Sequence changes in a minibinder designed against a DUF5675 protein

The target was a DUF5675 domain-containing protein from Prevotellaceae.

Target sequence: MKITIIRAECSKYGQDGVLYINNNPVCDTCEHPERKLPAGEYDLKLALNRKLRRSVPTLSNGSIITMGNGPFLLNNDIIVGKRVLRGVLLQTSEVFNKLIDRLDKAQNAGKTFTLTIK

Starting binder sequence: GYTDEEIDKLVDNASDENFKDDVAFIEGLEKPKKNGLPLKKLAKLAKGNKDNVEVSPEKKEKFKKKLKKMVAYSEDPKHPDDDYLDVLEDN

Nothing was measured experimentally; all structures and effects on binding were computed.

1. The first candidate put glutamate in place of the binder's Asn18, and phenylalanine in place of both Asp22 and Tyr84. In helix 2, Asn18 had hydrogen-bonded to target Ser93, and Asp22 to target Asn69 and the Gln91 backbone. Tyr84, in helix 5, had rested against target Tyr13, Leu85 and Val88 and bonded to the Arg86 backbone. The candidate was predicted to bind far worse, so the starting sequence remained the working design. The model could not place the mutant reliably, perhaps because several polar anchors had changed at once.

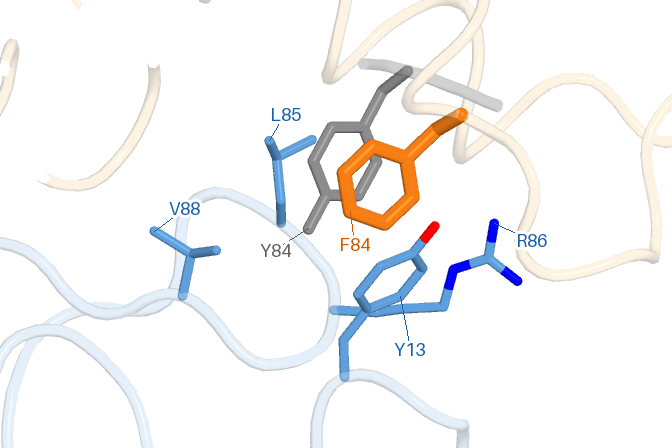
Phenylalanine (new side chain, orange) in place of Tyr84 (old side chain, gray), with target Tyr13, Leu85, Arg86 and Val88 in blue. In every panel, a dashed line is a polar contact in that particular model; the text goes by what most predictions agree on, which may be fewer bonds.

2. Next came glutamate in place of Lys9, aspartate in place of Asn18 and tyrosine in place of Phe25. Lys9, in helix 1, had no stable partner; Asn18 met target Gln91 and Ser93, and Phe25, in helix 2, lay against target Asn69, Gly70 and Val88. Superior by the score, this candidate became the working design. Asp18 kept the earlier contacts and added hydrogen bonds to the backbone of target Thr92, Ser93 and Glu94, while Tyr25 packed as phenylalanine had. A carboxylate suits the exposed amides at the start of a helix, which may have outweighed repulsion from Glu94, although no mutation was isolated. Binder Glu17, Lys40 and Lys44 also gained contacts.

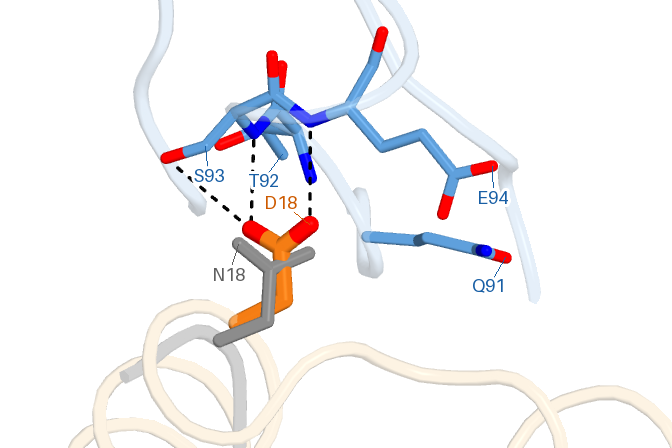
Aspartate in place of Asn18, with target Gln91, Thr92, Ser93 and Glu94.

3. Asparagine in place of Glu17, a helix 2 residue bonded to target Ser93, was paired with phenylalanine in place of Tyr84, which bonded to the target's Arg86 backbone. Predicted binding was essentially unchanged, and neither mutation was kept. Asn17 only grazed Ser93, while Phe84 retained target Tyr13 and Leu85 without the backbone bond. Both hydrogen bonds therefore appeared dispensable.

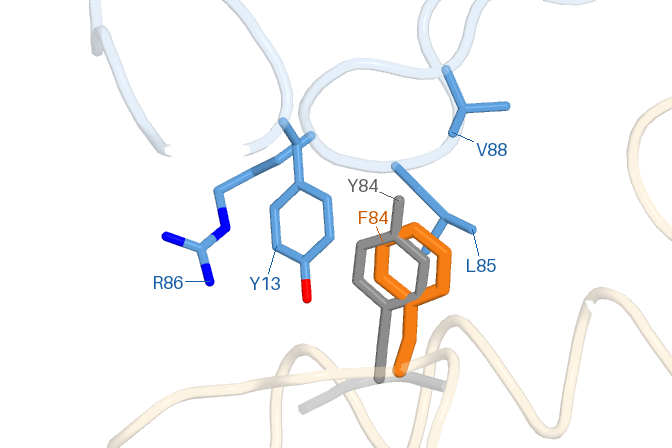
Phenylalanine in place of Tyr84, with target Tyr13, Leu85, Arg86 and Val88.

4. This candidate carried threonine in place of Asp21, methionine in place of Asp22 and proline in place of Tyr84. Asp21 had brushed target Asn69 and Ser93, Asp22 had engaged target Asn69, Leu90 and Gln91, and Tyr84 had covered the patch around target Leu85. By the model, it was much less likely to bind, and it was discarded. No dependable complex emerged. Methionine cannot reproduce aspartate's hydrogen bonds, and proline removes the aromatic ring and can distort a helix, so either could have contributed.

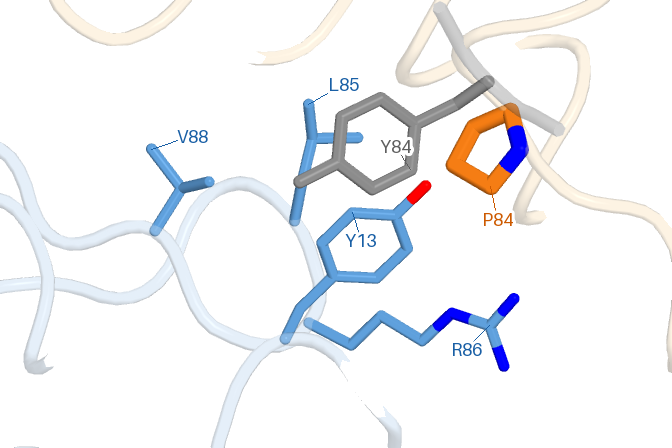
Proline in place of Tyr84, with target Tyr13, Leu85, Arg86 and Val88.

5. Helix 2 received serine in place of Asp21, which lightly touched target Asn69 and Ser93, and tyrosine in place of Lys33, which had no lasting contact. The pair was predicted to boost binding and entered the working design. Ser21 hydrogen-bonded to Asn69, whereas Tyr33 found no steady partner. Elsewhere, the backbone of binder Asp82 gained a bond to target Arg86, and Asp18 lost its bond to the Ser93 side chain. A small hydroxyl group plausibly fitted Asn69 better, though an indirect effect of Tyr33 remained possible.

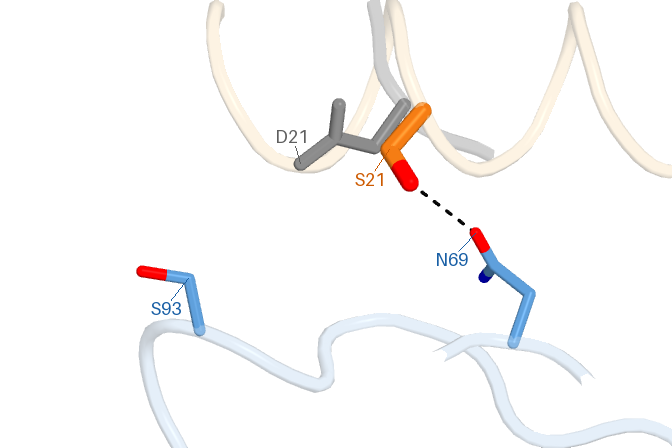
Serine in place of Asp21, with target Asn69 and Ser93.

6. Serine in place of Asn13 and alanine in place of Glu75 accompanied phenylalanine in place of Tyr84. Asn13, in helix 1, had skimmed target Gln91 and Glu94; Glu75, in helix 4, had no regular partner; Tyr84 had contacted target Tyr13, Leu85, Arg86 and Val88. The candidate was equivalent by the score and was set aside. Ser13 bonded to Gln91, while Phe84 held only Tyr13 and Leu85. These changes may have been minor or may have cancelled.

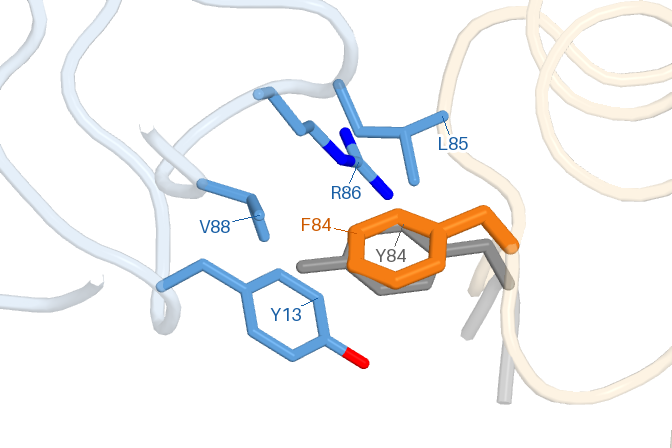
Phenylalanine in place of Tyr84, near target Tyr13, Leu85, Arg86 and Val88.

7. Phenylalanine in place of Tyr84, on the same target patch, was then combined with glutamate in place of Lys40, a helix 3 residue lying against target Phe72 and near the positive Arg35. The mutations were expected neither to help nor to hurt, and the working design stood. Glu40 still met Phe72, and Phe84 kept most of the ring's packing. Relieving the repulsion from Arg35 apparently offered little.

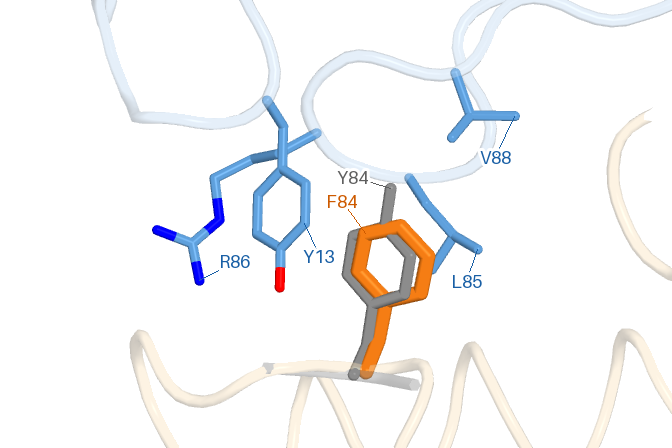
Target Tyr13, Leu85, Arg86 and Val88 around phenylalanine in place of binder Tyr84.

8. Histidine was introduced in place of Asn13, at the fringe of target Gln91 and Glu94, with threonine in place of Tyr25, which covered target Asn69, Gly70 and Val88. The model predicted greatly diminished binding, and both were dropped. The candidate had no well-defined placement. Threonine is probably too short to replace the ring's packing and is less suited to a helix, but a role for His13 could not be excluded.

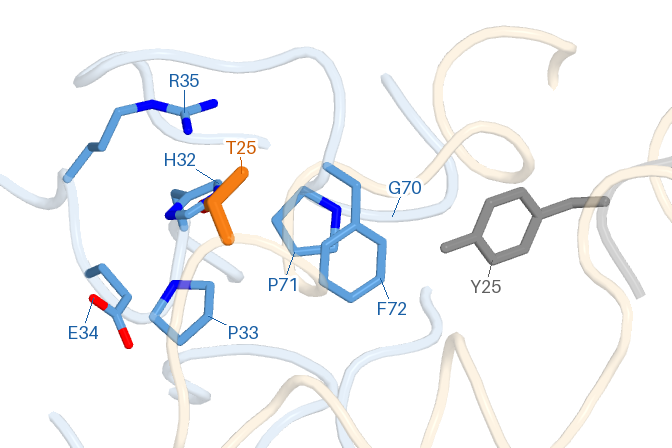
Threonine in place of Tyr25, overlaid on the earlier design's pose, with target residues including Arg35, Gly70, Pro71 and Phe72.

9. Glutamine in place of both Asp18 and Pro80 came with arginine in place of Asp81. Asp18 had held the target backbone from Thr92 to Glu94; in the loop before helix 5, Pro80 had no stable contact and Asp81 grazed target Arg86. The result was inferior by the score and was not adopted. The binder sat differently: Gln18 was disengaged, Gln80 met target Leu73, and Arg81 formed a salt bridge with target Asp77 near Lys51 and Leu52. These contacts seemingly did not compensate for losing the Asp18 anchor.

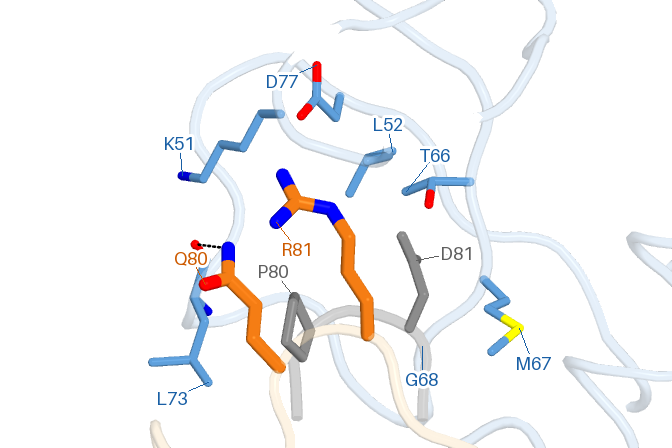
Arginine in place of Asp81 and glutamine in place of Pro80, with the earlier binder overlaid on the candidate's pose, near target Lys51, Leu52, Leu73 and Asp77.

10. Alanine in place of Pro32, in helix 2, and lysine in place of Asp51, in helix 3, altered positions without persistent target contacts. This candidate was predicted to bind better and became the working design. Neither new residue engaged the target, so direct contacts did not explain the gain, although removing proline may have steadied the helix. Elsewhere, binder Asp81 packed against target Arg86, and Asp82 exchanged its backbone bond to Arg86 for a salt bridge, also bonding to target Tyr13. Binder Asp83 lost its bond to Tyr13, and Lys40 no longer lay near target Arg35.

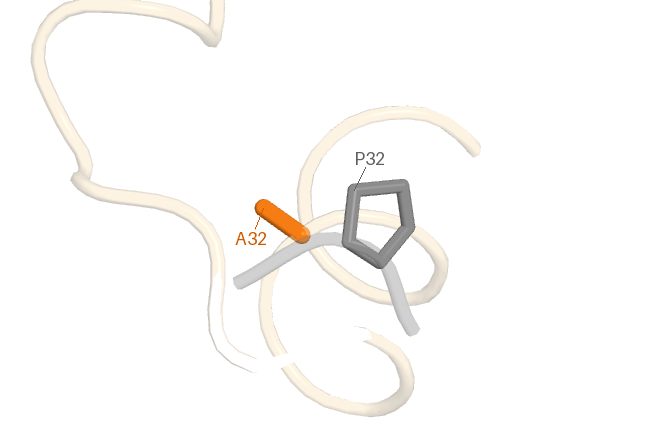
Alanine in place of Pro32, with no target residue near enough to draw.

11. In this background, serine was tried in place of Asn13, which skirted target Gln91 and Glu94, with phenylalanine in place of Tyr84, which contacted target Tyr13, Leu85 and Arg86. The model found binding about equally likely, and nothing was carried forward. Ser13 bonded to Gln91, and Phe84 lost the Arg86 backbone bond but reached target Val88. Binder Asp81 lost its salt bridge to Arg86 while Asp83 engaged Tyr13, suggesting a roughly even exchange.

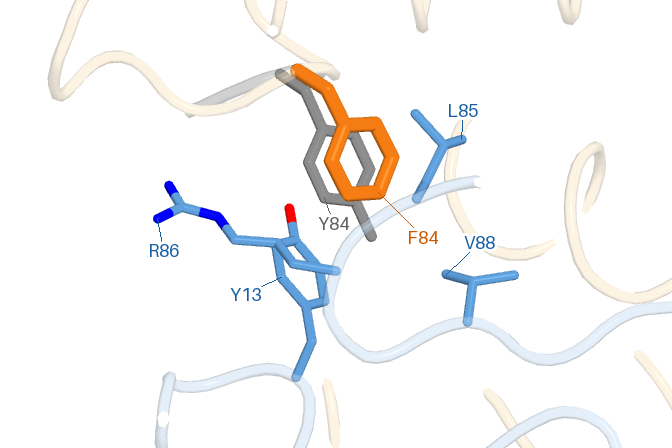
Phenylalanine in place of Tyr84, beside target Tyr13, Leu85, Arg86 and Val88.

12. Serine in place of Asn13 was next joined by two loop mutations, threonine in place of Ser56 and glycine in place of Asp81. Asn13 had only marginal contacts and Ser56 no steady ones, but Asp81 formed a salt bridge with target Arg86 near the negative target Glu9. Predicted binding hardly moved, leaving the working design intact. Ser13 again bonded to target Gln91, and Gly81 scarcely reached Arg86. The salt bridge may have been worth little with a like charge nearby.

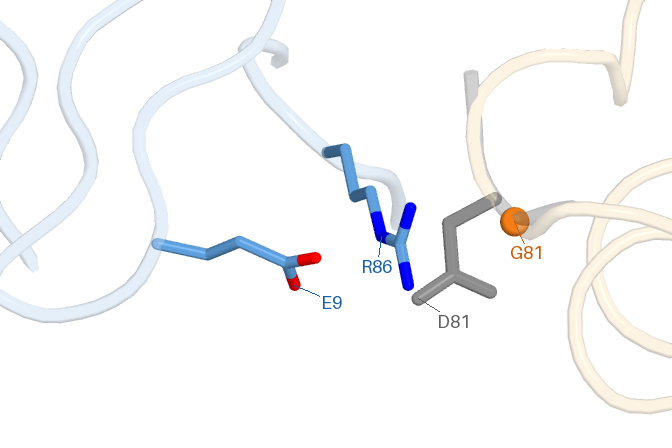
Glycine in place of Asp81, with target Glu9 and Arg86.

13. Helix 2 took lysine in place of Asp18, phenylalanine in place of Asp22 and methionine in place of Tyr25. Together, the old residues had spanned target Asn69, Gly70, Val88 and Leu90 through Glu94. The combination was expected to hurt binding severely and was rejected. In an altered arrangement, Lys18 had no stable partner, Phe22 met target Leu85 and Met25 met target Val84. Hydrophobic contact apparently could not replace the aspartates' directional bonds and the tyrosine's packing, though their shares were unresolved.

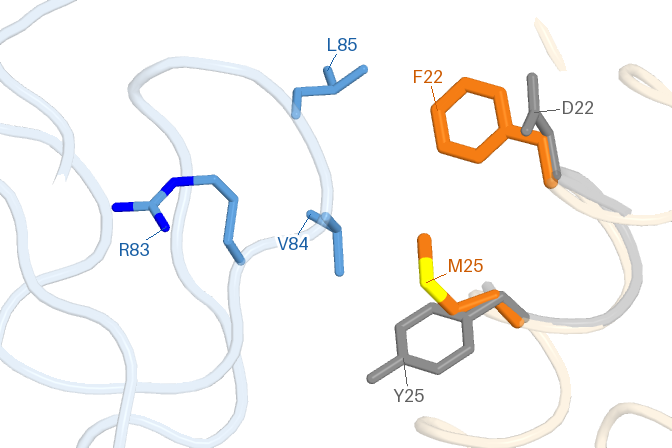
Methionine in place of Tyr25 and phenylalanine in place of Asp22, with the earlier binder overlaid on the candidate's pose, near target Arg83, Val84 and Leu85.

14. Another candidate had phenylalanine in place of Tyr2, serine in place of Lys40 and isoleucine in place of Val53. Tyr2, in the N-terminal loop, had leaned on target Val84, Lys40 had brushed target Phe72, and loop residue Val53 had no consistent contact. It was comparable by the score and was not retained. Phe2 preserved the packing, suggesting that the hydroxyl was unnecessary. Ser40 and Ile53 were unengaged, and binder Asp81 lost its hold on target Arg86.

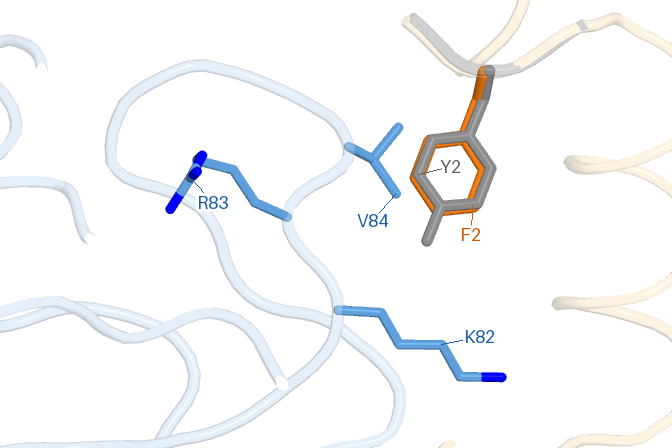
Phenylalanine in place of Tyr2, with target Lys82, Arg83 and Val84.

15. Glutamate in place of Lys40 and phenylalanine in place of Tyr84 recurred, with Lys40 now only grazing target Phe72 and Tyr84 still bonded to the target's Arg86 backbone. Binding was predicted to be neither better nor worse, and the working design stayed. Glu40 remained marginal, while Phe84 lay against target Tyr13, Leu85, Arg86 and Val88. Neighboring polar contacts shifted again, implying that their exact pattern mattered little.

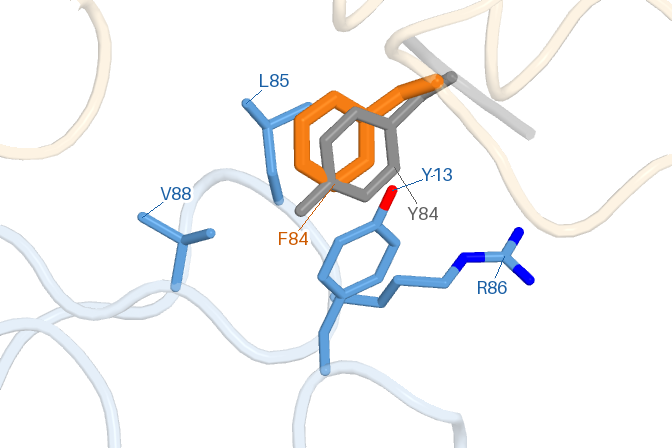
Phenylalanine in place of Tyr84, among target Tyr13, Leu85, Arg86 and Val88.

16. Phenylalanine in place of Tyr2 was combined with tyrosine in place of Leu42, in helix 3, and isoleucine in place of Met70, in helix 4. The originals had touched target Val84, Phe72 and Leu85, respectively. No appreciable change in binding was expected, and none was kept. Phe2 and Ile70 maintained their contacts, but Tyr42 lost Phe72. That contact may have been minor, or offset as binder Lys40 reached target Leu73 and binder Asp83 bonded to target Tyr13.

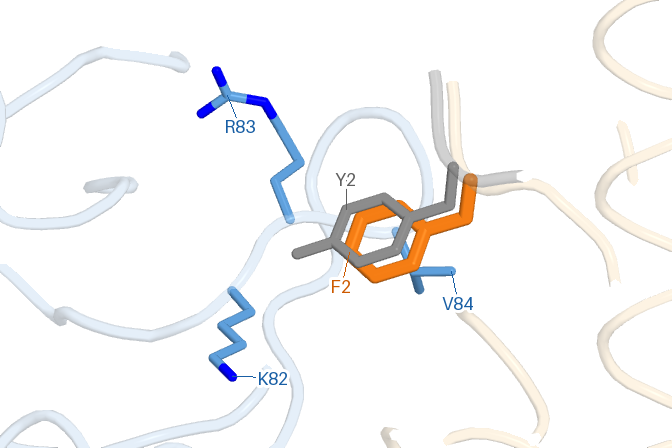
Phenylalanine in place of Tyr2, beside target Lys82, Arg83 and Val84.

17. Valine in place of Ile26, histidine in place of Leu42 and phenylalanine in place of Tyr84 followed. Ile26, in helix 2, had skimmed target Leu85 and Val88; Leu42 had met target Phe72, and Tyr84 its usual patch. By the model, the candidate was about as likely to bind as the working design, which it did not replace. Val26 lost contact, His42 rested on Phe72 and Phe84 preserved the aromatic packing, so the main surfaces seemed to remain covered.

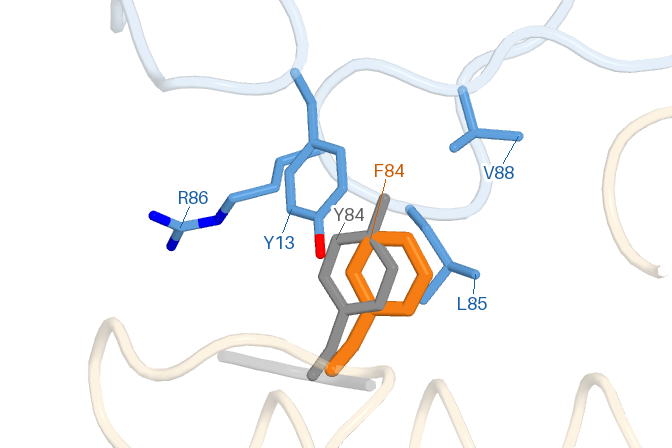
Target Tyr13, Leu85, Arg86 and Val88 beside phenylalanine in place of binder Tyr84.

18. Two loops were mutated, with proline in place of Glu54, which lacked a steady partner, and glycine in place of Asp81, which paired with target Arg86. The candidate was predicted to bind worse and was discarded. The Gly81 backbone bonded to Arg86, but binder Leu10 lost target Leu90 and binder Asp22 lost its bond to target Asn69. Because Gly81 had been tolerated in candidate 12, Pro54 or the combination was the likelier cause, perhaps through displacement of the helices.

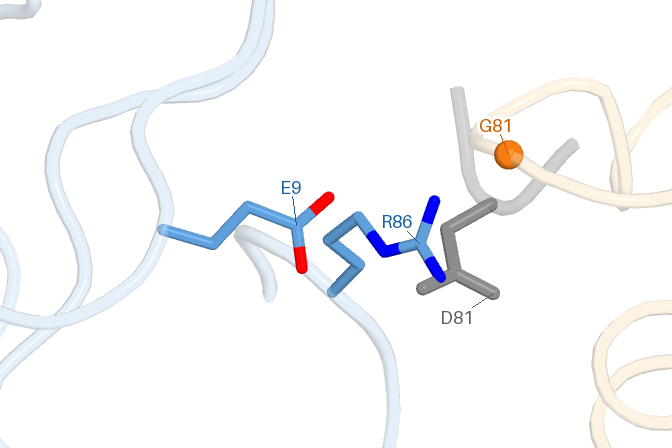
Glycine in place of Asp81, near target Glu9 and Arg86.

19. Serine in place of Asn13, bordering target Gln91 and Glu94, was paired with proline in place of Leu39, a helix 3 residue touching target Lys12, Tyr13 and Phe72. The candidate was about level by the score and was not adopted. Ser13 remained peripheral, while Pro39 kept Tyr13 and Phe72, and binder Lys40 also settled against Phe72. Proline's nonpolar ring probably supplied enough of the original packing.

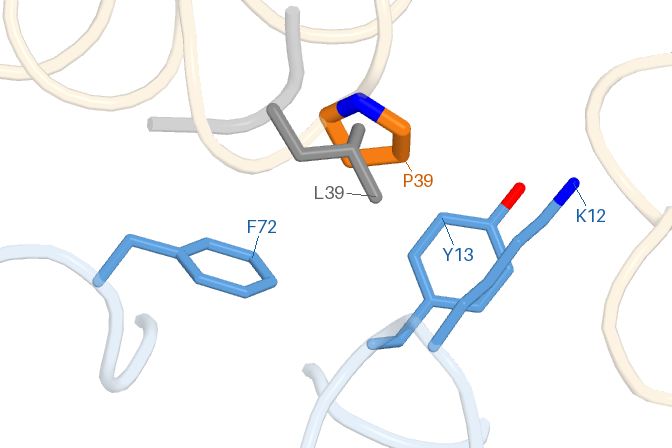
Proline in place of Leu39, with target Lys12, Tyr13 and Phe72.

The best design overall was candidate 10, which also carried the mutations of candidates 2 and 5. It differed from the start by Glu9, Asp18, Ser21, Tyr25, Ala32, Tyr33 and Lys51, and was predicted to bind far better, with a confidently modelled interface.

Final binder sequence: GYTDEEIDELVDNASDEDFKSDVAYIEGLEKAYKNGLPLKKLAKLAKGNKKNVEVSPEKKEKFKKKLKKMVAYSEDPKHPDDDYLDVLEDN

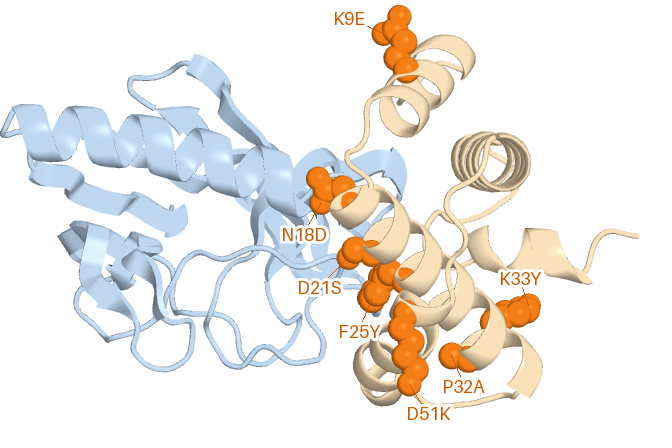
The final complex, with the target pale blue, the binder pale orange and side chains differing from the start as orange spheres.

The predictions favored a binder anchored through helix 2. Its preferred residues were aspartate at position 18, against the target backbone from Thr92 to Glu94; serine at 21, bonded to target Asn69; aspartate at 22, linking target Asn69 and Gln91; and an aromatic ring at 25, over target Asn69, Gly70 and Val88. Because mutations always came in groups, these individual preferences remained inferences.

Around that anchor, the favored design supplied nonpolar packing: Leu10 and Leu67 on target Leu90, Met70 and Val71 on target Leu85, and helix 3 on target Phe72 and Leu73. Either tyrosine or phenylalanine served at binder positions 2 and 84, while positions 39, 40, 42 and 70 tolerated the substitutions tried. Binder Asp81 and Asp82 complemented target Arg86, although the Asp81 salt bridge appeared expendable. The predictions argued against combinations that lengthened residue 18, made residue 22 hydrophobic, removed the ring at 25, or put proline at 54 or 84.